# Tuning a nanobody against a FeoA-like domain

A tyrosine on one of the target's strands marks this site, with a proline nearby and a greasy patch of helix across the way. The target is a ferrous iron transporter FeoA-like domain-containing protein from an unclassified Candidatus Epulonipiscium, and the binder is a 123-residue nanobody. All structures here are generated by a model, and the effects on binding are predicted from them, not measured.

Target sequence: MLYDVPDNQVYRIIAAPNVALLNAIGIFKGQEVLKKATYKHGGPVLVEIESREVAIGKDFATQITVEKSN

Starting nanobody: QVQLQESGGGLVQAGDSLRLSCAASGRTSSIKLMGWFRQAPGKEREFVAASQLGTTLRDSVKGRFTISRNNAKNTVYLQMNSLKPEDTAVYYCVAADKIIIDPDWDPELIDYWGQGTQVTVSS

Folding the sequences together gives this model.
Amino acid sequence: MLYDVPDNQVYRIIAAPNVALLNAIGIFKGQEVLKKATYKHGGPVLVEIESREVAIGKDFATQITVEKSN
Amino acid sequence: QVQLQESGGGLVQAGDSLRLSCAASGRTSSIKLMGWFRQAPGKEREFVAASQLGTTLRDSVKGRFTISRNNAKNTVYLQMNSLKPEDTAVYYCVAADKIIIDPDWDPELIDYWGQGTQVTVSS
């Protein structure tokens, strides 16, 4: 899950909730994201998608399945 | 290095309208989100409205409040109609250099905070 993977690495999205807002920012199957940080109080994760920073709440980040991008 | 300046607060009667304005200055080219939080006496800061990819409003103000933004002026507005005593709070203009997709709207995600403007709604 995107929430659980190490920071500072690029991942490819395998599965994500079918939510219009996530799709609009580039969170969908096949897209690559850079996971930049995890907020320490069990809060959101910070990712970069197509040179845009996006903070994703924990609930969504635990529903996004990723794989390490090589 | 971004400064936010609010205006438009005041004392009004229940049912009245107010319009808040907030202008951003400084290094504004990286701003992705502008919006509003509020804090009532004895309570935590809570999300009110944001403009980023589209608009998002707190459920309790939907249908009464509208957020709008003039990107050329780096200014965000909050139109508050049908005001209720429970809307009494300090209203903070907020901005962030990122898009926020967090239903909880954690204040930690906000990069820049204004000084706040008092809105008081008497019954």

Numbering runs sequentially along each chain, without an antibody scheme.

CDR3 makes most of the starting interface. The binder's Ile99 and Ile101 form backbone hydrogen bonds with the target's Glu53, Ala55 and Gly57, much like an extra strand, and Ile101 sits among the target's Leu21, Leu22, Ile25, Val54 and Phe60. The binder's Glu108 and Leu109 meet that tyrosine, Tyr39. Every swap below is made in the binder, on the best design so far.

## Round 1: p.Lys98Arg + p.Leu109Trp

The binder bearing both swaps is predicted to stick less well than the starting design. In CDR3, Lys98 lies against the target's Leu46 and Glu53, and Leu109 against Tyr39, Pro44 and Ala55. The variant cannot be placed reliably, so its contacts are unknown. Tryptophan may be too bulky, but this pair cannot separate the effects.

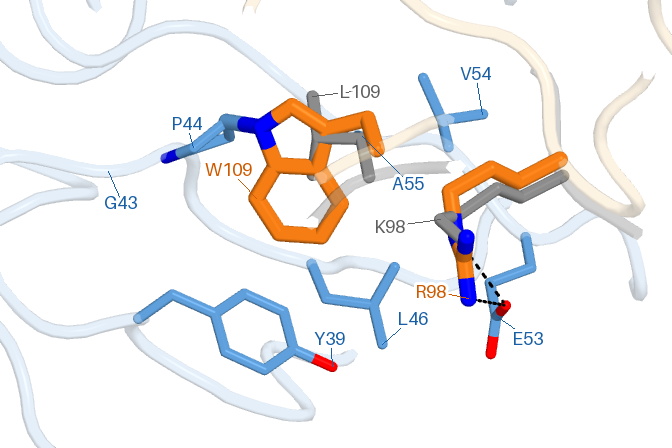
The swaps p.Lys98Arg + p.Leu109Trp near the target's Tyr39, Pro44, Leu46 and Glu53, with old side chains gray, new ones orange and target residues blue. These views use one predicted model apiece and draw its polar contacts as dashes; only those that persist from model to model count as bonds in the text.

## Round 2: p.Ile99Tyr

Introducing p.Ile99Tyr increases the predicted affinity, and the swap is kept. Tyrosine preserves the backbone bonds to the target's Glu53 and Ala55 and the contact with Val54, while also reaching Ile25 and Arg52. The longer, flat side chain plausibly covers surface that isoleucine leaves open.

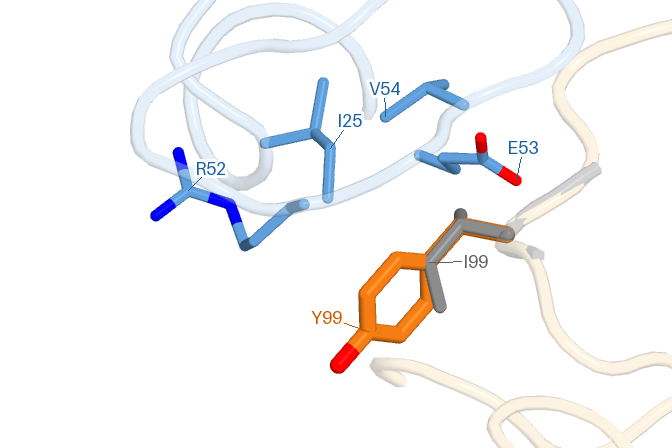
Position 99 with p.Ile99Tyr, beside the target's Ile25, Arg52 and Val54.

## Round 3: p.Asp106Tyr

Per the model, p.Asp106Tyr probably leaves affinity about where it is, so it is not kept. This CDR3 aspartate only grazes the target's Pro44, whereas tyrosine rests on Gly43 and Pro44. Meanwhile, the binder's Lys98 and Leu109 lose the target's Ala55 and Lys98 gains Leu46, so gains and losses may cancel.

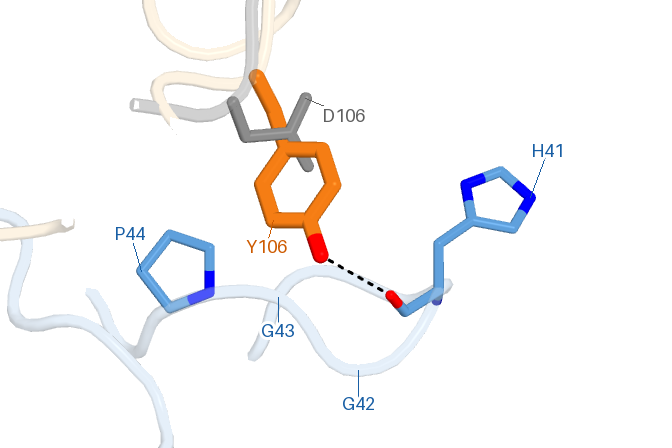
The p.Asp106Tyr swap beside the target's Gly43 and Pro44.

## Round 4: p.Tyr99Asn

This swap probably impairs binding in the model, and Tyr99 stays. Asparagine retains the backbone bonds and touches the target's Ile25 and Val54, but misses Arg52. A small polar amide is likely a poorer cover for those nonpolar side chains than a ring.

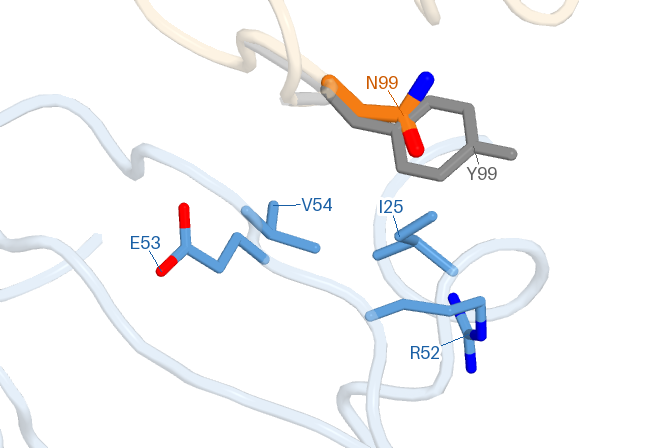
The target's Ile25, Arg52 and Val54 around p.Tyr99Asn.

## Round 5: p.Gln52Trp

With p.Gln52Trp, the binder is expected to hold the target less well than the best design so far. In CDR2, Gln52 just brushes the target's Leu21. Tryptophan settles against Leu21 and Ile25, but the binder's neighboring Leu53 loses both. The ring seems to displace an existing hydrophobic contact, and it is dropped.

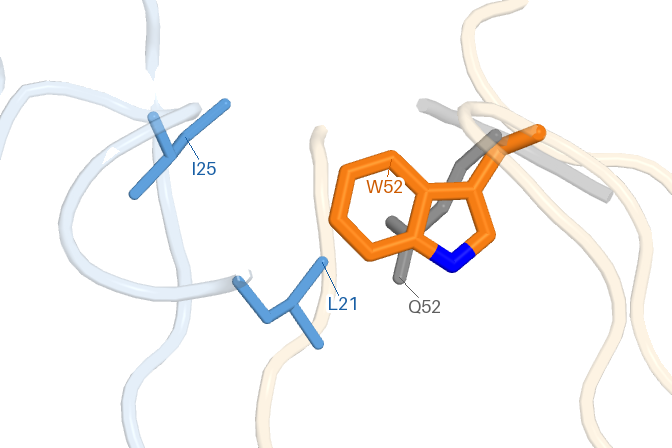
The p.Gln52Trp swap next to the target's Leu21 and Ile25.

## Round 6: p.Tyr99Val

Putting valine at 99 lowers the computed affinity, so tyrosine remains. Like asparagine, valine keeps the backbone bonds and the target's Ile25 and Val54 but falls short of Arg52. Since polar and nonpolar replacements both lose, size or shape probably matters more than greasiness alone.

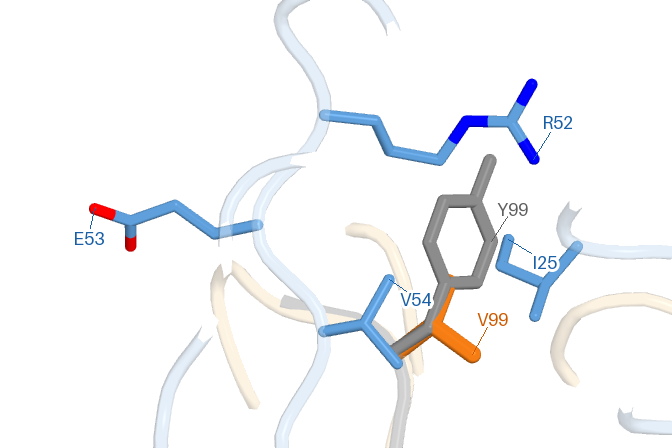
Position 99 with p.Tyr99Val, facing the target's Ile25, Arg52 and Val54.

## Round 7: p.Asp102Gln + p.Leu109Asn

Per the model, this pair probably lowers affinity sharply, and neither swap is kept. Asp102 in CDR3 normally touches the target's Gly57, and Leu109 meets Tyr39, Pro44 and Ala55. No dependable binding arrangement emerges for the variant. Removing a charge or putting an amide on a nonpolar patch could each be responsible.

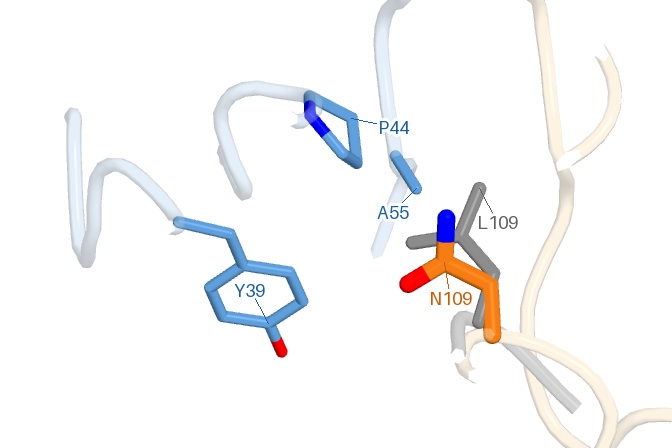
The p.Leu109Asn swap among the target's Tyr39, Pro44 and Ala55.

## Round 8: p.Leu109Thr

The swap p.Leu109Thr probably improves modelled binding, and it joins Tyr99 in the best design so far. Threonine touches the same target residues as leucine: Tyr39, Pro44 and Ala55. The binder's Lys98 also trades the target's Ala55 for Leu46. These contacts do not really explain the gain, though a compact, branched side chain may fit more easily.

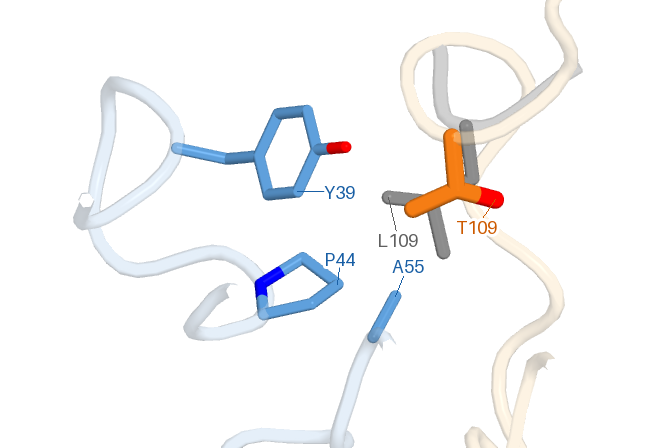
The target's Tyr39, Pro44 and Ala55 around p.Leu109Thr.

## Round 9: p.Leu57Tyr

The binder bearing p.Leu57Tyr is predicted to stick about as well as the best design so far. Neither side chain at this CDR2 position makes lasting contact with the target, which fits the outcome. Leucine stays.

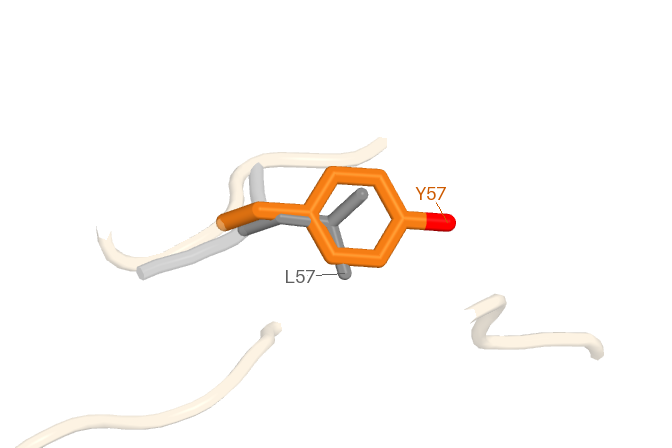
The p.Leu57Tyr swap, with no target residue close enough to draw.

## Round 10: p.Tyr99Ser + p.Ile101Val

Introducing these swaps decreases the predicted affinity, and both are dropped. The backbone bonds survive, but Ser99 loses the target's Ile25 and Val101 loses Val54. Shrinking both side chains presumably thins the hydrophobic packing, although their shares cannot be told from this round.

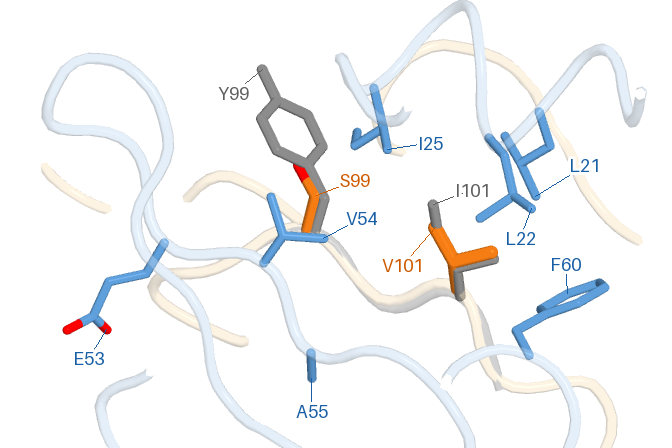
The swaps p.Tyr99Ser + p.Ile101Val against the target's Leu21, Leu22, Ile25, Val54 and Phe60.

## Round 11: p.Tyr99Gly + p.Ile101Leu

According to the model, this pair probably costs a great deal of affinity, so it is discarded. Tyr99 and Ile101 both cover the target's Ile25 and Val54, and without them the binder finds no convincing position. Glycine removes the ring and loosens the backbone, while leucine branches differently from isoleucine. Either could upset the strand pairing.

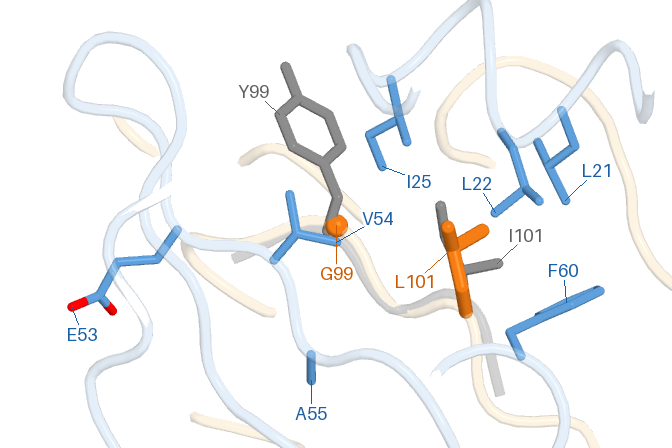
The swaps p.Tyr99Gly + p.Ile101Leu near the target's Leu22, Ile25, Val54 and Phe60.

## Round 12: p.Lys98Arg

On its own, p.Lys98Arg probably makes little difference to predicted binding, and lysine stays. Arginine forms a salt bridge with the target's Glu53 but gives up Leu46, apparently an even trade. That casts suspicion on tryptophan in round 1, although the rest of the binder has since changed.

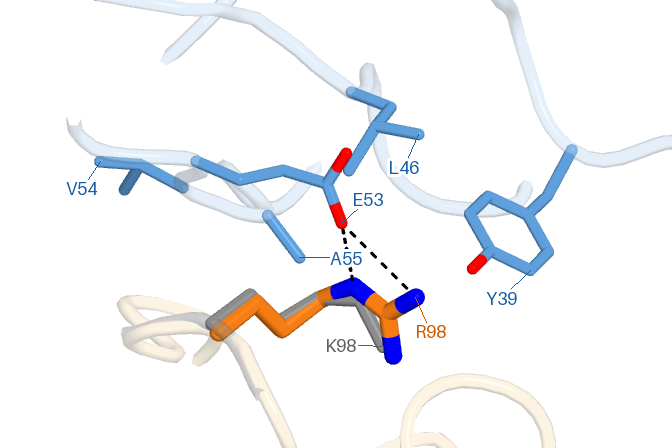
The p.Lys98Arg swap beside the target's Leu46 and Glu53.

## Round 13: p.Asp102Gly

The binder bearing p.Asp102Gly is expected to stick far less well, so aspartate is retained. Asp102 here lies against the target's Pro44 and Gly57, while glycine only skims Gly57 and Phe60. Besides losing contact, glycine may let the loop flex right next to the binder's Ile101. Whether the charge itself matters is unresolved.

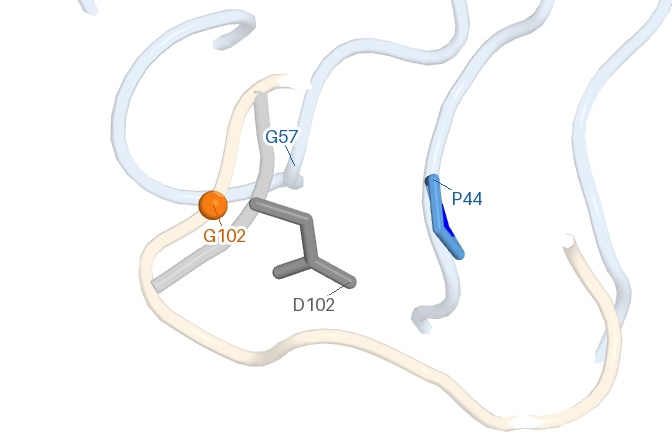
Position 102 with p.Asp102Gly, near the target's Pro44 and Gly57.

## Round 14: p.Tyr99Ile

Restoring the original isoleucine decreases the computed affinity, and Tyr99 stays. Isoleucine keeps the backbone bonds and the target's Val54 but loses Ile25. Tyrosine does not steadily touch Arg52 in this background, so its advantage probably comes from broad coverage and not from that contact alone.

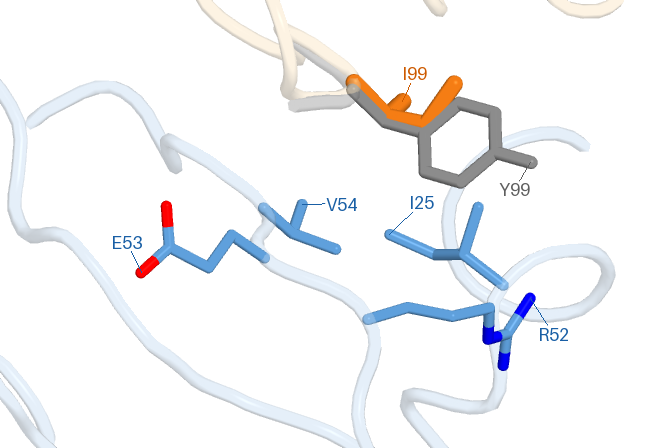
The target's Ile25, Arg52 and Val54 around p.Tyr99Ile.

## Round 15: p.Ile101Val

Per the model, p.Ile101Val probably does little to affinity, and isoleucine remains. Valine loses the target's Ile25 and Val54 but keeps Leu21, Leu22, Phe60 and the backbone bonds to Ala55 and Gly57. A slightly smaller branched hydrophobe seems sufficient, which points to serine as the main problem in round 10.

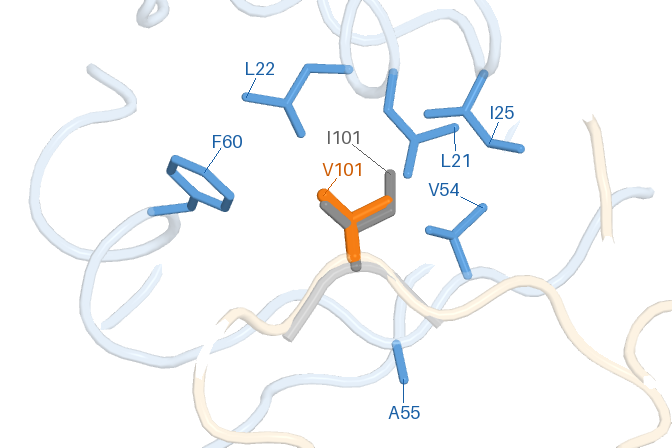
The p.Ile101Val swap among the target's Leu21, Leu22, Ile25, Val54 and Phe60.

## Round 16: p.Ile101Lys

This swap probably impairs binding severely in the model, and it is rejected. Isoleucine nestles among the target's Leu21, Leu22, Ile25, Val54 and Phe60, whereas the lysine variant cannot be placed with any certainty. Burying a charge in that greasy pocket would be costly, which is the likely explanation.

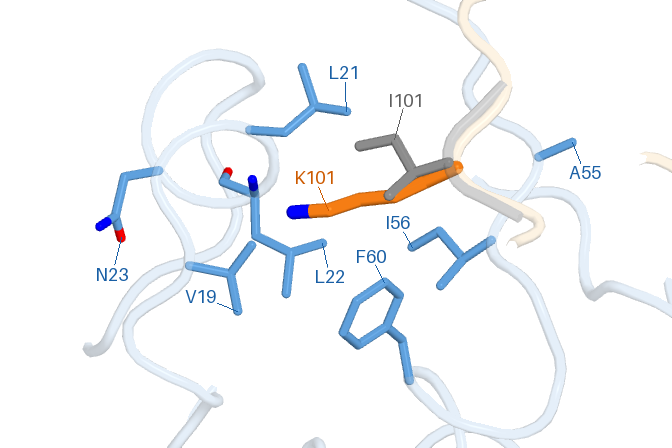
The p.Ile101Lys variant laid onto the earlier design's pose, near the target's Leu21, Leu22, Ile56 and Phe60.

## Round 17: p.Asp106Tyr + p.Ile110Leu

The binder bearing this pair is predicted to stick better than the best design so far, and both swaps are carried forward. Asp106 touches only the target's Pro44. Tyrosine spreads over Tyr39, Gly43 and Pro44 and hydrogen bonds to the backbone of Lys40. Position 110, also in CDR3, has no persistent target contact before or after.

It is tempting to credit tyrosine, but alone it made little difference in round 3. Leu110, or the Thr109 acquired since, may help position the ring, and no variant settles this.

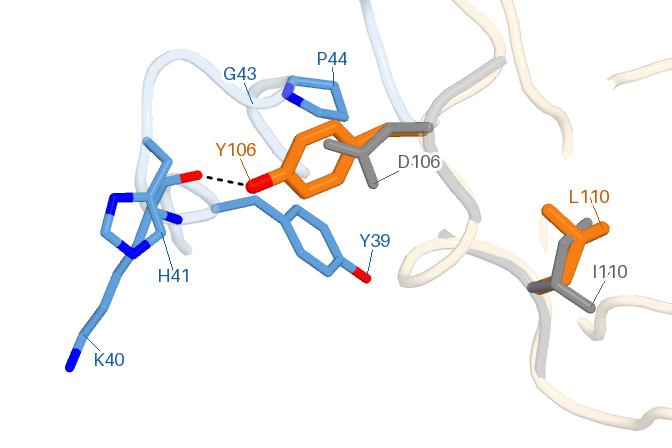
The swaps p.Asp106Tyr + p.Ile110Leu, with the target's Tyr39, Lys40, Gly43 and Pro44.

## Round 18: p.Tyr99Arg + p.Ile100Leu

Introducing this pair greatly decreases the predicted affinity, so neither swap stays. Arg99 loses the target's Ile25, Arg52 and Val54, along with the backbone bond to Glu53, and the binder's Leu53 slips off Ile25. Leu100 meets the target's Ala55 more fully than isoleucine did, and Lys98 gains it too. Repulsion from the target's Arg52 is plausible, but the swaps are not tested separately.

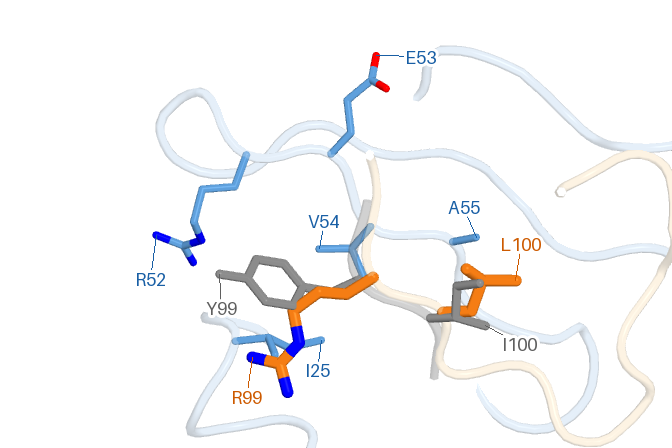
The swaps p.Tyr99Arg + p.Ile100Leu beside the target's Ile25, Arg52, Glu53 and Ala55.

## Round 19: p.Thr109Phe

Per the model, p.Thr109Phe probably lowers affinity substantially, and threonine stays. Phenylalanine keeps the target's Tyr39 and Pro44 but loses Ala55, and the binder's Lys98 comes away from Leu46. The ring appears too large to seat properly, consistent with the suspicion about tryptophan here.

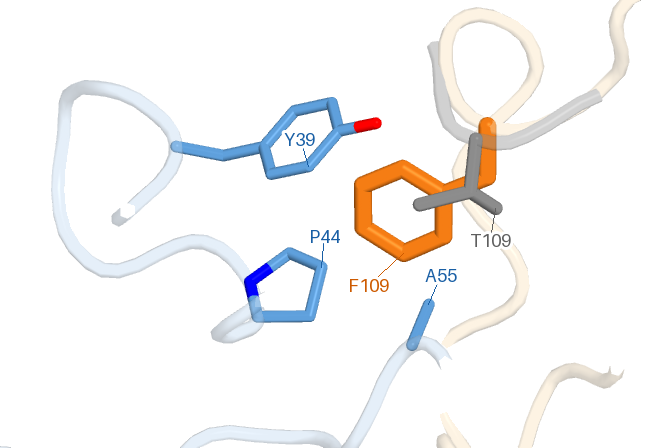
The target's Tyr39, Pro44 and Ala55 around p.Thr109Phe.

## The resulting design

The best design overall comes from round 17 and carries p.Ile99Tyr + p.Asp106Tyr + p.Leu109Thr + p.Ile110Leu. It is predicted to bind far better than the start, with moderate confidence in the modelled interface.

Final nanobody: QVQLQESGGGLVQAGDSLRLSCAASGRTSSIKLMGWFRQAPGKEREFVAASQLGTTLRDSVKGRFTISRNNAKNTVYLQMNSLKPEDTAVYYCVAADKYIIDPDWYPETLDYWGQGTQVTVSS

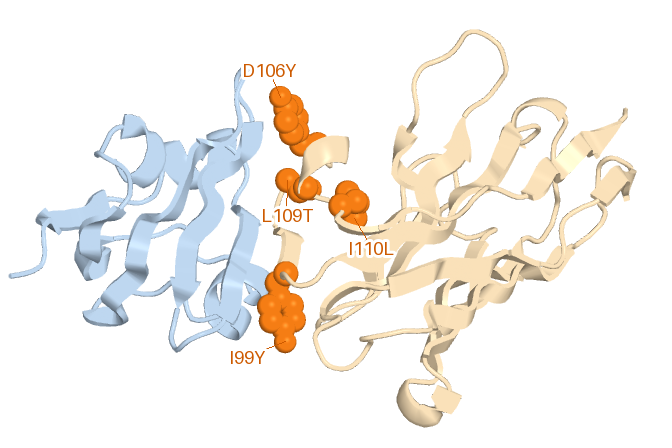
The whole final complex, with the target pale blue, the binder pale orange and the side chains that differ from the start as orange spheres.

## What this target wants

The predictions favor a CDR3 that pairs its backbone with the target's Glu53, Ala55 and Gly57 through binder positions 99 and 101. At 99 they favor tyrosine, broad enough to cover the target's Ile25 and Val54. At 101 they favor isoleucine or valine in the pocket lined by Leu21, Leu22 and Phe60, followed by aspartate at 102.

Around the target's Tyr39 and Pro44, they favor compact threonine at 109, with tyrosine at 106 in the company of Leu110. Lysine and arginine serve about equally at 98, opposite the target's Glu53.

They argue against smaller side chains at 99, lysine at 101, glycine at 102, a bulky ring at 109, and a tryptophan at 52 that pushes the binder's Leu53 off the target's helix.